Designing an antibody Fv against Phl p 2

The target is the pollen allergen Phl p 2 from Phleum pratense: VPKVTFTVEKGSNEKHLAVLVKYEGDTMAEVELREHGSDEWVAMTKGEGGVWTFDSEEPLQGPFNFRFLTEKGMKNVFDDVVPEKYTIGATYAPEE

The starting Fv, numbered sequentially along each chain, is: VH: EVTLKESGPALVKPTQTLTLTCTFSGFSLNKRDMGAGWIRQPPGKALEWLANIYSRNQKRYNPSLKNRLTISKDTSKNQVVLTMTNMDPVDTATYYCARMQRSAFGVWGQGTMVTVSS VL: DIQMTQSPSSLSASVGDRVTITCLASEDIFKYLAWYQQKPGKAPKLLIYAASKLASGVPSRFSGSGSGTDYTLTISSLQPEDFATYYCQQYFDDPYTFGGGTKVEIK

The predicted pose of the binder on its target:
Amino acid sequence: VPKVTFTVEKGSNEKHLAVLVKYEGDTMAEVELREHGSDEWVAMTKGEGGVWTFDSEEPLQGPFNFRFLTEKGMKNVFDDVVPEKYTIGATYAPEE
Amino acid sequence: EVTLKESGPALVKPTQTLTLTCTFSGFSLNKRDMGAGWIRQPPGKALEWLANIYSRNQKRYNPSLKNRLTISKDTSKNQVVLTMTNMDPVDTATYYCARMQRSAFGVWGQGTMVTVSS
Amino acid sequence: DIQMTQSPSSLSASVGDRVTITCLASEDIFKYLAWYQQKPGKAPKLLIYAASKLASGVPSRFSGSGSGTDYTLTISSLQPEDFATYYCQQYFDDPYTFGGGTKVEIK
Repeated sequence: VPKVTFTVEKGSNEKHLAVLVKYEGDTMAEVELREHGSDEWVAMTKGEGGVWTFDSEEPLQGPFNFRFLTEKGMKNVFDDVVPEKYTIGATYAPEE
Repeated sequence: EVTLKESGPALVKPTQTLTLTCTFSGFSLNKRDMGAGWIRQPPGKALEWLANIYSRNQKRYNPSLKNRLTISKDTSKNQVVLTMTNMDPVDTATYYCARMQRSAFGVWGQGTMVTVSS
Repeated sequence: DIQMTQSPSSLSASVGDRVTITCLASEDIFKYLAWYQQKPGKAPKLLIYAASKLASGVPSRFSGSGSGTDYTLTISSLQPEDFATYYCQQYFDDPYTFGGGTKVEIK
């Protein structure tokens, strides 16, 4: 079982990304998203049940990168974890 | 080819406000993947990051200086502007603007020396 | 703040020597590390990003490695034009911070 998983939630589209983030034994305090080709980490909005969302004025470009701070103080980053052509409802995990 | 050029005063008196302008050539600040920043270097010393600005107008500041710094962009003039208040002799440094590439600073201006002295 | 400790602060080497410069981060920076070269009177030039990836136009004698907190810049065969000061920089978290520099002098 992977330590972290990202599930793309129903409602996600080219300008709205919703991901359920599950991390072994912990919860997220902050989650940030970085699009393919971008230098900018943008804060995601905390939703219910471990879901984090981001709304964009322009179509989002994957693959998507995530970094986070957990409630227990762990920091981590996972590049390219959600592919450009993601499937709604699919769960993605970092390689290894 | 992308080039950056800093402009502003070479001499500033203590307590005055410094305004520096970075003019971009060969790259539009309207680009979706735009990221730019300011870095300074006191004579003979290490580099110090000051501020970044991004295409979504998100701004990031060095926390030790955040009450003194303002970064902005003017896309019509293709310029990034840094303002630093309450200058002190310890702020004497060469000030660089730089464009981000792959999240690192890939293109730098030549730098402008700012001396803070009575 | 993430502190970057760079060593050595200076070194002297001969043309053709293999040169190694190290950079230690005070916490994991997940390979979000850049190396810059700066010659006297000039702006820094990006050499390496993402710990190990060469920037465009940088000679292959430069290489970077490392993970976690420990990072290394290597010049496999020092050339006369490599006389400069080298800086590491983490860009994982704000504030972005630079190492103190390593001055490389040619004997």

All structures and outcomes here are computed predictions, with no binding measured.

1. What happens with R to S at VH position 102, where the backbone hydrogen-bonds to target D39? Predicted affinity is essentially unchanged, and the starting design remains the incumbent, the best so far and the basis for the next variant. Serine keeps the bond, which probably needs no particular side chain.

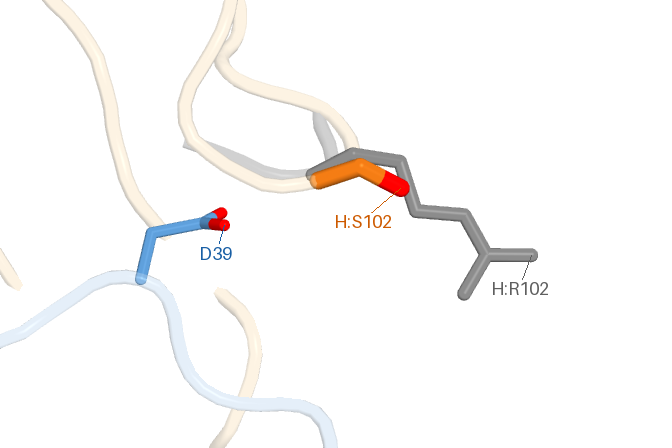
R to S at VH position 102 beside target D39, with the old side chain gray, the new orange and the target blue. Dashes in these pictures mark polar contacts in a single prediction; a bond that most other predictions lack is treated as absent in the text.

2. VH M100 rests against target D39; what does M to I at position 100 do? It is predicted to weaken binding. Isoleucine still touches D39, but VL Y32 loses its hydrogen bond to target R34. A branched side chain may fit less easily than flexible methionine.

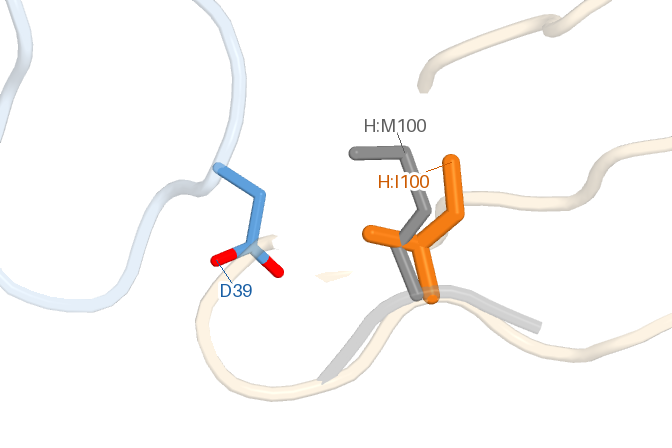
M to I at VH position 100, with target D39.

3. What about R to Y at VH position 60 with S to L at position 103? The arginine bonds to target E32 and the W41 backbone, and the serine's backbone to target D39. Predicted affinity is lower. Leucine adds packing against target R34 and D39, but tyrosine only grazes W41, so the lost E32 salt bridge may outweigh any gain.

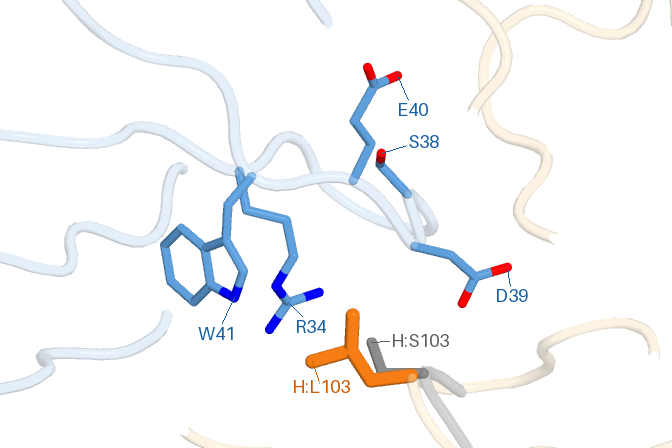
S to L at VH position 103, with target R34 and D39.

4. How do three VH mutations fare: R to T at position 32, R to K at 56 and S to H at 103? Both arginines pair with target E35, and the serine bonds to target D39. Predicted affinity is far lower. The pose shifts, and although lysine keeps an E35 salt bridge, VH Y54 and Q58 lose target E40. The arginines may help set the orientation.

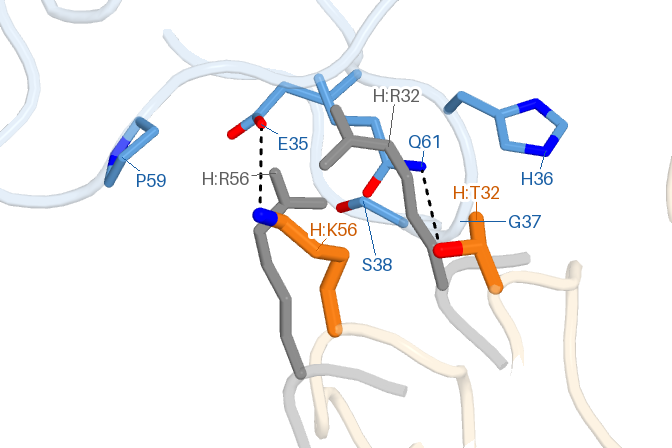
R to K at VH position 56 and R to T at 32 near target E35 and Q61, with the old binder overlaid on the new pose.

5. What follows from Q to N at VH position 58 with M to I at 100? The glutamine bonds to target E40 and the W41 backbone, while the methionine touches target D39. The pair is predicted to weaken binding. The shorter asparagine keeps E40 but loses W41, though isoleucine, unfavorable alone, could explain the decline.

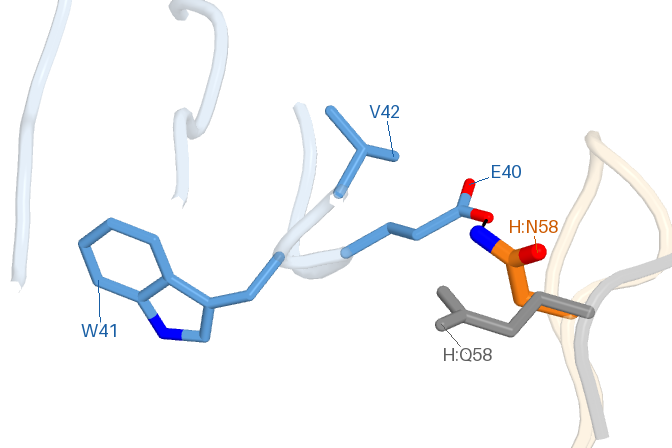
Q to N at VH position 58, with target E40 and W41.

6. What if VH takes K to N at position 31, Q to N at 58 and S to L at 103? The lysine has no steady contact, the glutamine bonds to target E40 and W41, and the serine to target D39. Predicted affinity is higher, and this variant becomes the incumbent. VH N31 makes no lasting contact, VH N58 holds E40, and leucine lies against target R34 and D39, a plausible source of the gain.

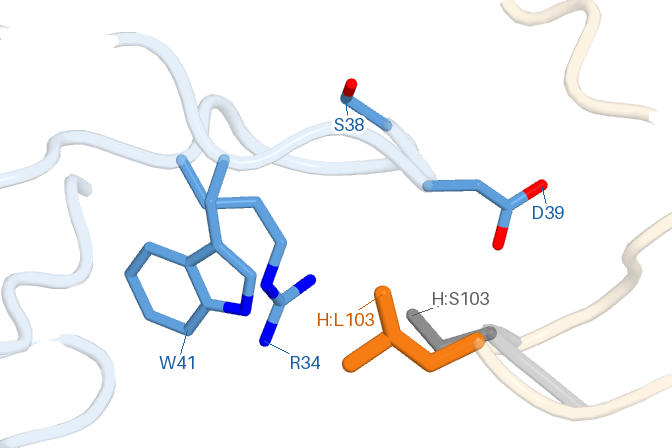
S to L at VH position 103, with target R34 and D39.

7. With that leucine against target R34 and D39, what does reverting L to S at VH position 103 do? It is predicted to weaken binding greatly. Serine bonds to D39, but the packing goes, as does the salt bridge from VH R60 to target E32. In this setting, leucine appears to steady the interface.

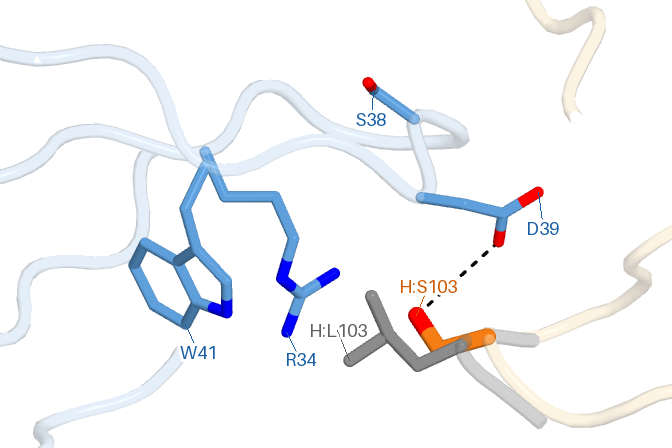
L to S at VH position 103, with target R34 and D39.

8. What comes of R to N at VH position 56, Q to R at 101 and L to E at 103? The arginine contacts target E35, F54 and S56, the glutamine grazes target D39, and the leucine meets target R34 and D39. Predicted affinity is much lower. No reliable pose emerges, so contacts cannot explain why.

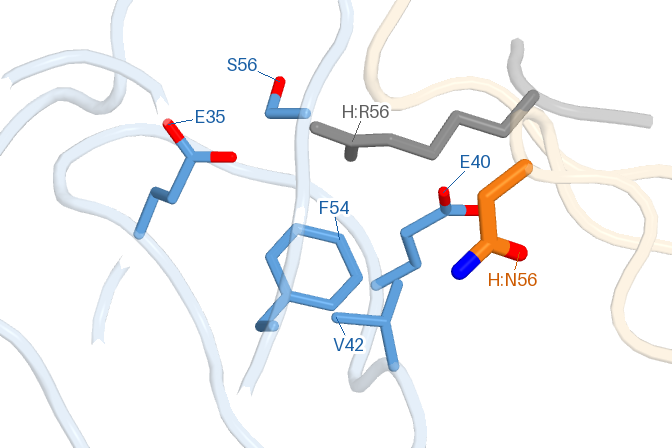
R to N at VH position 56, with target E35, F54 and S56.

9. How about D to R at VH position 33 with S to G at 55? The aspartate skims target G37, S38 and D39, and the serine skims target E40. The pair is predicted to strengthen binding and is carried forward. Arginine lies along target E35, G37 and S38, and the backbones of VH R33 and G35 bond to D39; VH G55 has no steady contact. Trading negative charge for positive probably suits this acidic loop, though neither mutation is tested alone.

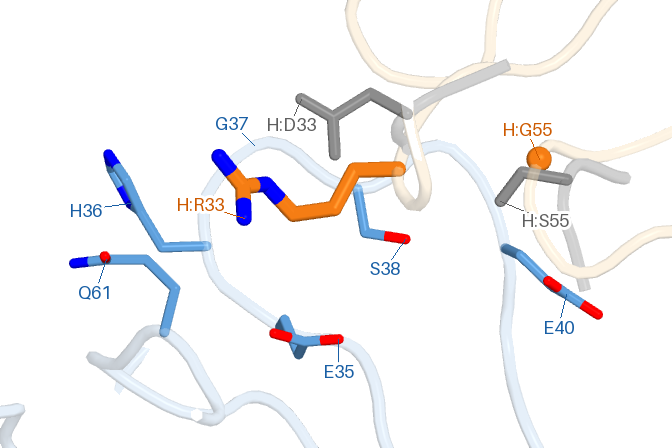
D to R at VH position 33 and S to G at 55, with target E35, G37, S38 and E40.

10. VH N58 bonds to target E40 and VH M100 touches target D39; what do N to H at position 58 and M to N at 100 bring? Predicted affinity is lower. Both replacements keep those contacts, but VH G35 loses its bond to D39, perhaps reflecting a poorer fit there.

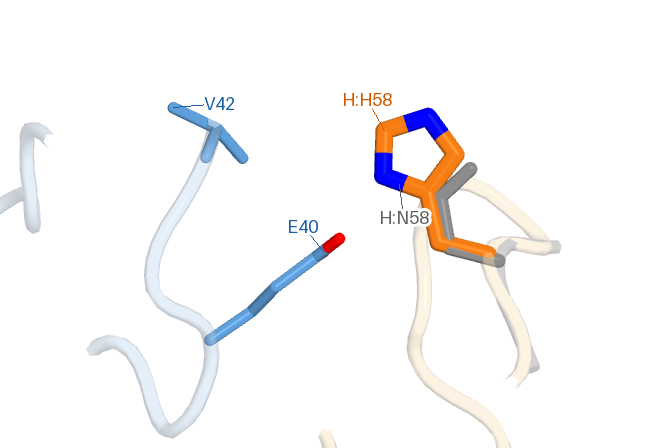
N to H at VH position 58, with target E40 and V42.

11. What happens with N to S at VH position 30, which has no steady contact, and L to S at 103, which meets target R34 and D39? Predicted affinity is about level, and the incumbent stays. The leucine packing goes, but new bonds from VH R33 to target E35 and VL Y32 to target R34 may compensate.

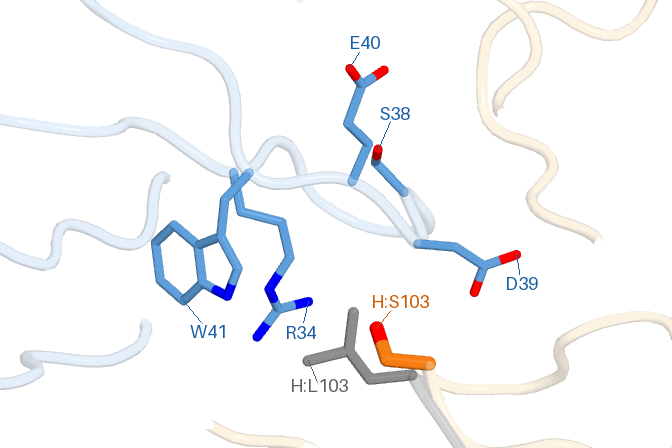
L to S at VH position 103, with target R34 and D39.

12. And if L to S at VH position 103 comes with S to L at VH position 28 and Y to W at VL position 96? Of the old residues, only the leucine steadily touches the target, at R34 and D39. Again predicted affinity hardly moves, and nothing is kept. Serine bonds to D39, while the other two positions remain unengaged.

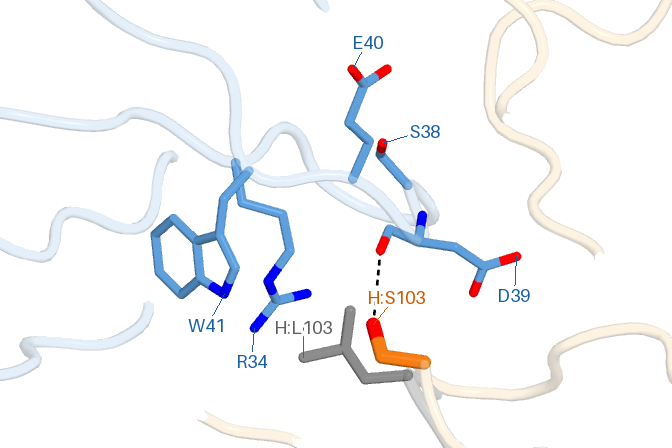
L to S at VH position 103, with target R34 and D39.

13. What does L to S at VH position 103, against target R34 and D39, do alone in this incumbent? Predicted affinity is about the same, so leucine stays. Serine again bonds to D39. This mutation was very costly in variant 7, suggesting that VH R33 and G55, taken together, reduce dependence on leucine.

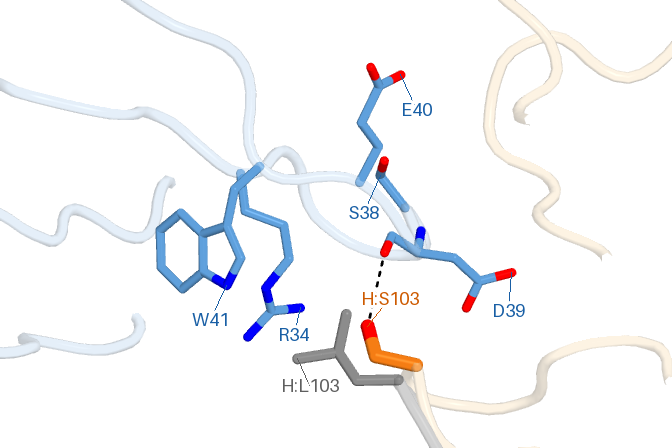
L to S at VH position 103, with target R34 and D39.

14. What about R to V at VH position 32, Y to K at 54 and R to A at 56? Both arginines pair with target E35, and the tyrosine covers target D39 and E40. The set is predicted to weaken binding sharply. Valine and alanine make no steady contact, and lysine only brushes D39. Losing two salt bridges and the ring's packing is the likely cause.

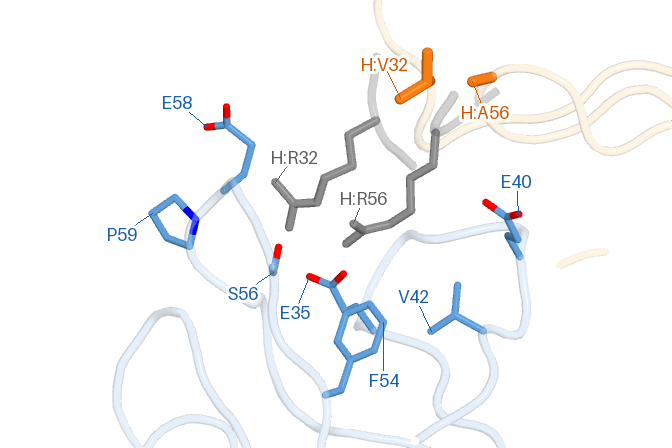
R to V at VH position 32 and R to A at 56, with target E35, F54 and E58.

15. How do R to V at VH position 56, N to R at 58 and R to A at 60 fare? The old residues bond to target E35, E40 and E32, respectively. Predicted affinity is lower. Valine offers only a backbone bond to E40, alanine has no partner, and the new arginine sits near target R67, probably adding repulsion to the loss of salt bridges.

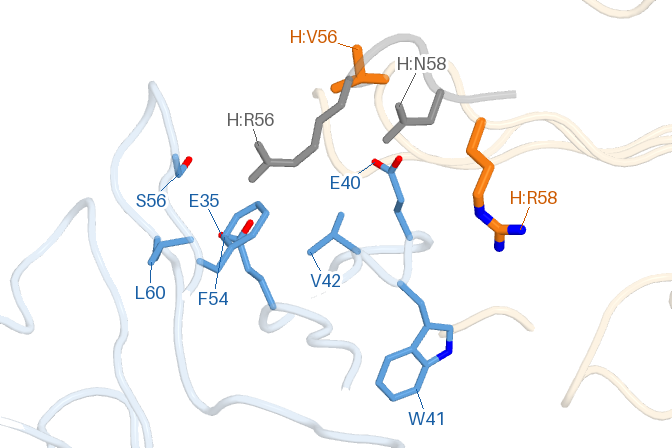
R to V at VH position 56 and N to R at 58, with target E35, E40 and F54.

16. What follows from Q to N at VH position 101 with Y to K at VL position 32? The glutamine grazes target D39; the tyrosine touches target W41 and V77 and bonds to D79. Predicted affinity is slightly lower. Asparagine still grazes D39. Lysine forms a salt bridge with D79, but losing W41 and approaching positive target R34 may more than offset it.

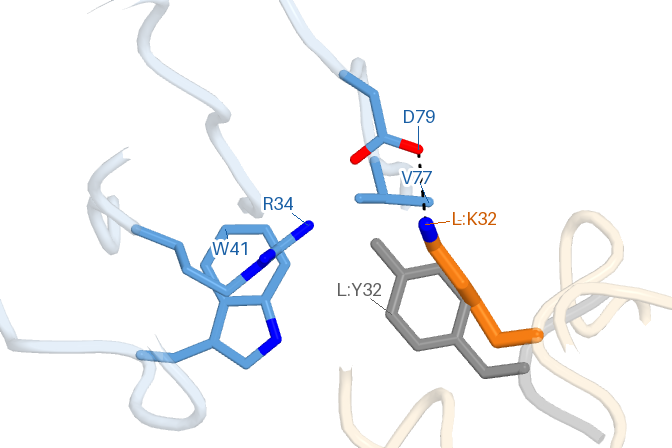
Y to K at VL position 32, with target R34, W41, V77 and D79.

17. What if M to L at VH position 100 and L to S at 103, both against target D39, join I to V at VL position 29, which has no steady contact? The combination is predicted to weaken binding. Both VH positions still reach D39, but VL F30 loses target K75. Since the serine alone was neutral here, replacing methionine is the likeliest cause.

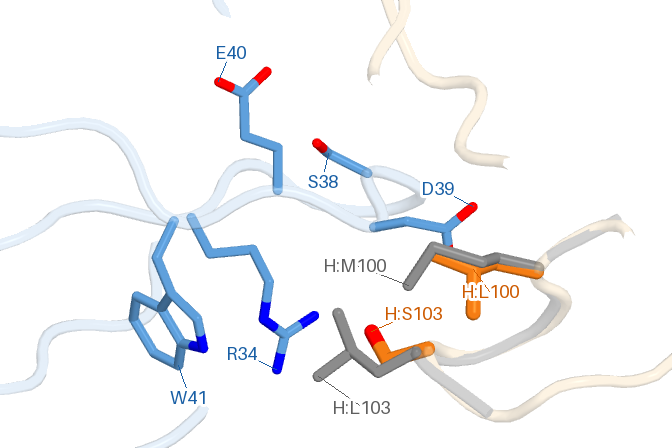
L to S at VH position 103 and M to L at 100, with target R34 and D39.

18. The backbone of VH G35 bonds to target D39; what does G to A at position 35 do? Predicted affinity is slightly higher, making this variant the incumbent. The added methyl group nestles against D39, which may just outweigh the loss of backbone bonds to it from VH positions 33 and 35.

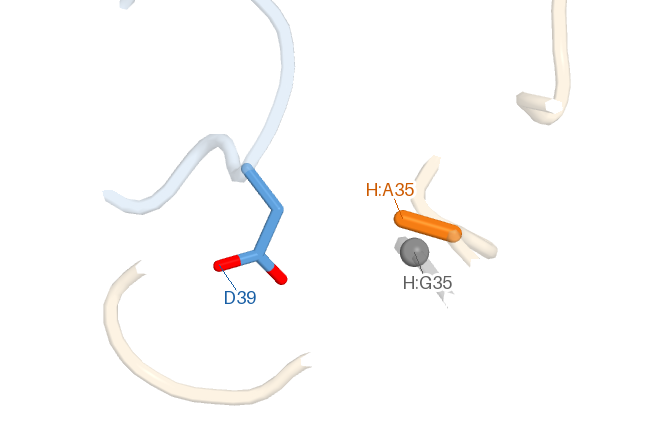
G to A at VH position 35, with target D39.

19. What comes of A to K at VH position 35, R to K at VH position 102 and F to N at VL position 30? The first two contact target D39, and the phenylalanine covers target K75, N76 and V77. Predicted affinity is far lower. The pose is too uncertain to read contacts, so crowding by the larger lysine and loss of the aromatic ring are only guesses.

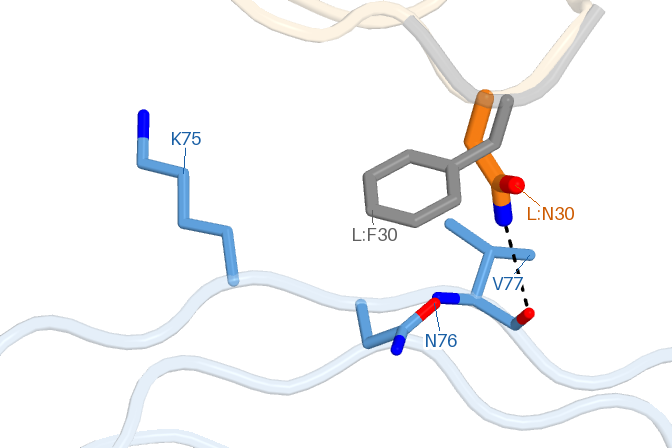
F to N at VL position 30, with target K75, N76 and V77.

The best design is variant 18, whose predicted affinity is far higher than the starting design's. Its mutations are all in VH: K to N at position 31, D to R at 33, G to A at 35, S to G at 55, Q to N at 58 and S to L at 103.

Its sequence is: VH: EVTLKESGPALVKPTQTLTLTCTFSGFSLNNRRMAAGWIRQPPGKALEWLANIYGRNNKRYNPSLKNRLTISKDTSKNQVVLTMTNMDPVDTATYYCARMQRLAFGVWGQGTMVTVSS VL: DIQMTQSPSSLSASVGDRVTITCLASEDIFKYLAWYQQKPGKAPKLLIYAASKLASGVPSRFSGSGSGTDYTLTISSLQPEDFATYYCQQYFDDPYTFGGGTKVEIK

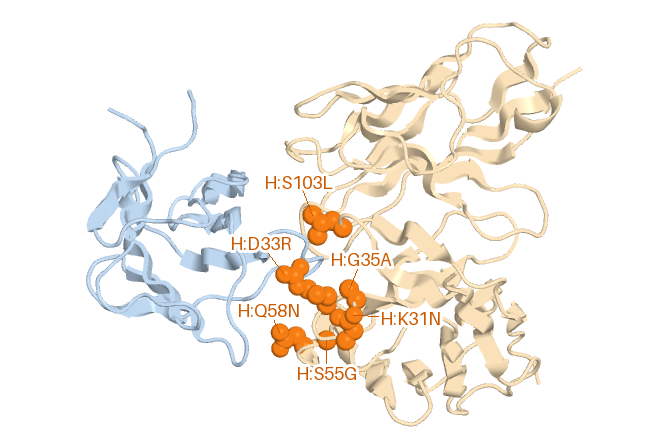
The final complex, with the target pale blue, the binder pale orange and the mutated side chains as orange spheres.

The predictions favor arginines around the target's acidic surface. VH R32 and R56 pair with target E35, VH R56 also with target E40, and VH R60 with target E32, while VH R33 bonds to target Q61 and the backbone of H36 and G37. Around target D39, they favor small alanine at VH position 35, flexible methionine at 100 and leucine at 103, although serine there does about as well in the presence of VH R33 and G55. VH position 102 works through its backbone, and VH Y54 and N58 offer target E40 a ring and a hydrogen bond.

In VL, the favored design keeps aromatic F30, Y32 and F92 over the patch around target V77, with acidic VL E27 and D93 beside target K75, though none was tested alone. The predictions argue against replacing VH M100, stripping the arginines from VH positions 32, 56 and 60, or adding positive charge near target R34 or R67. The last two warnings rest on variants with several mutations at once.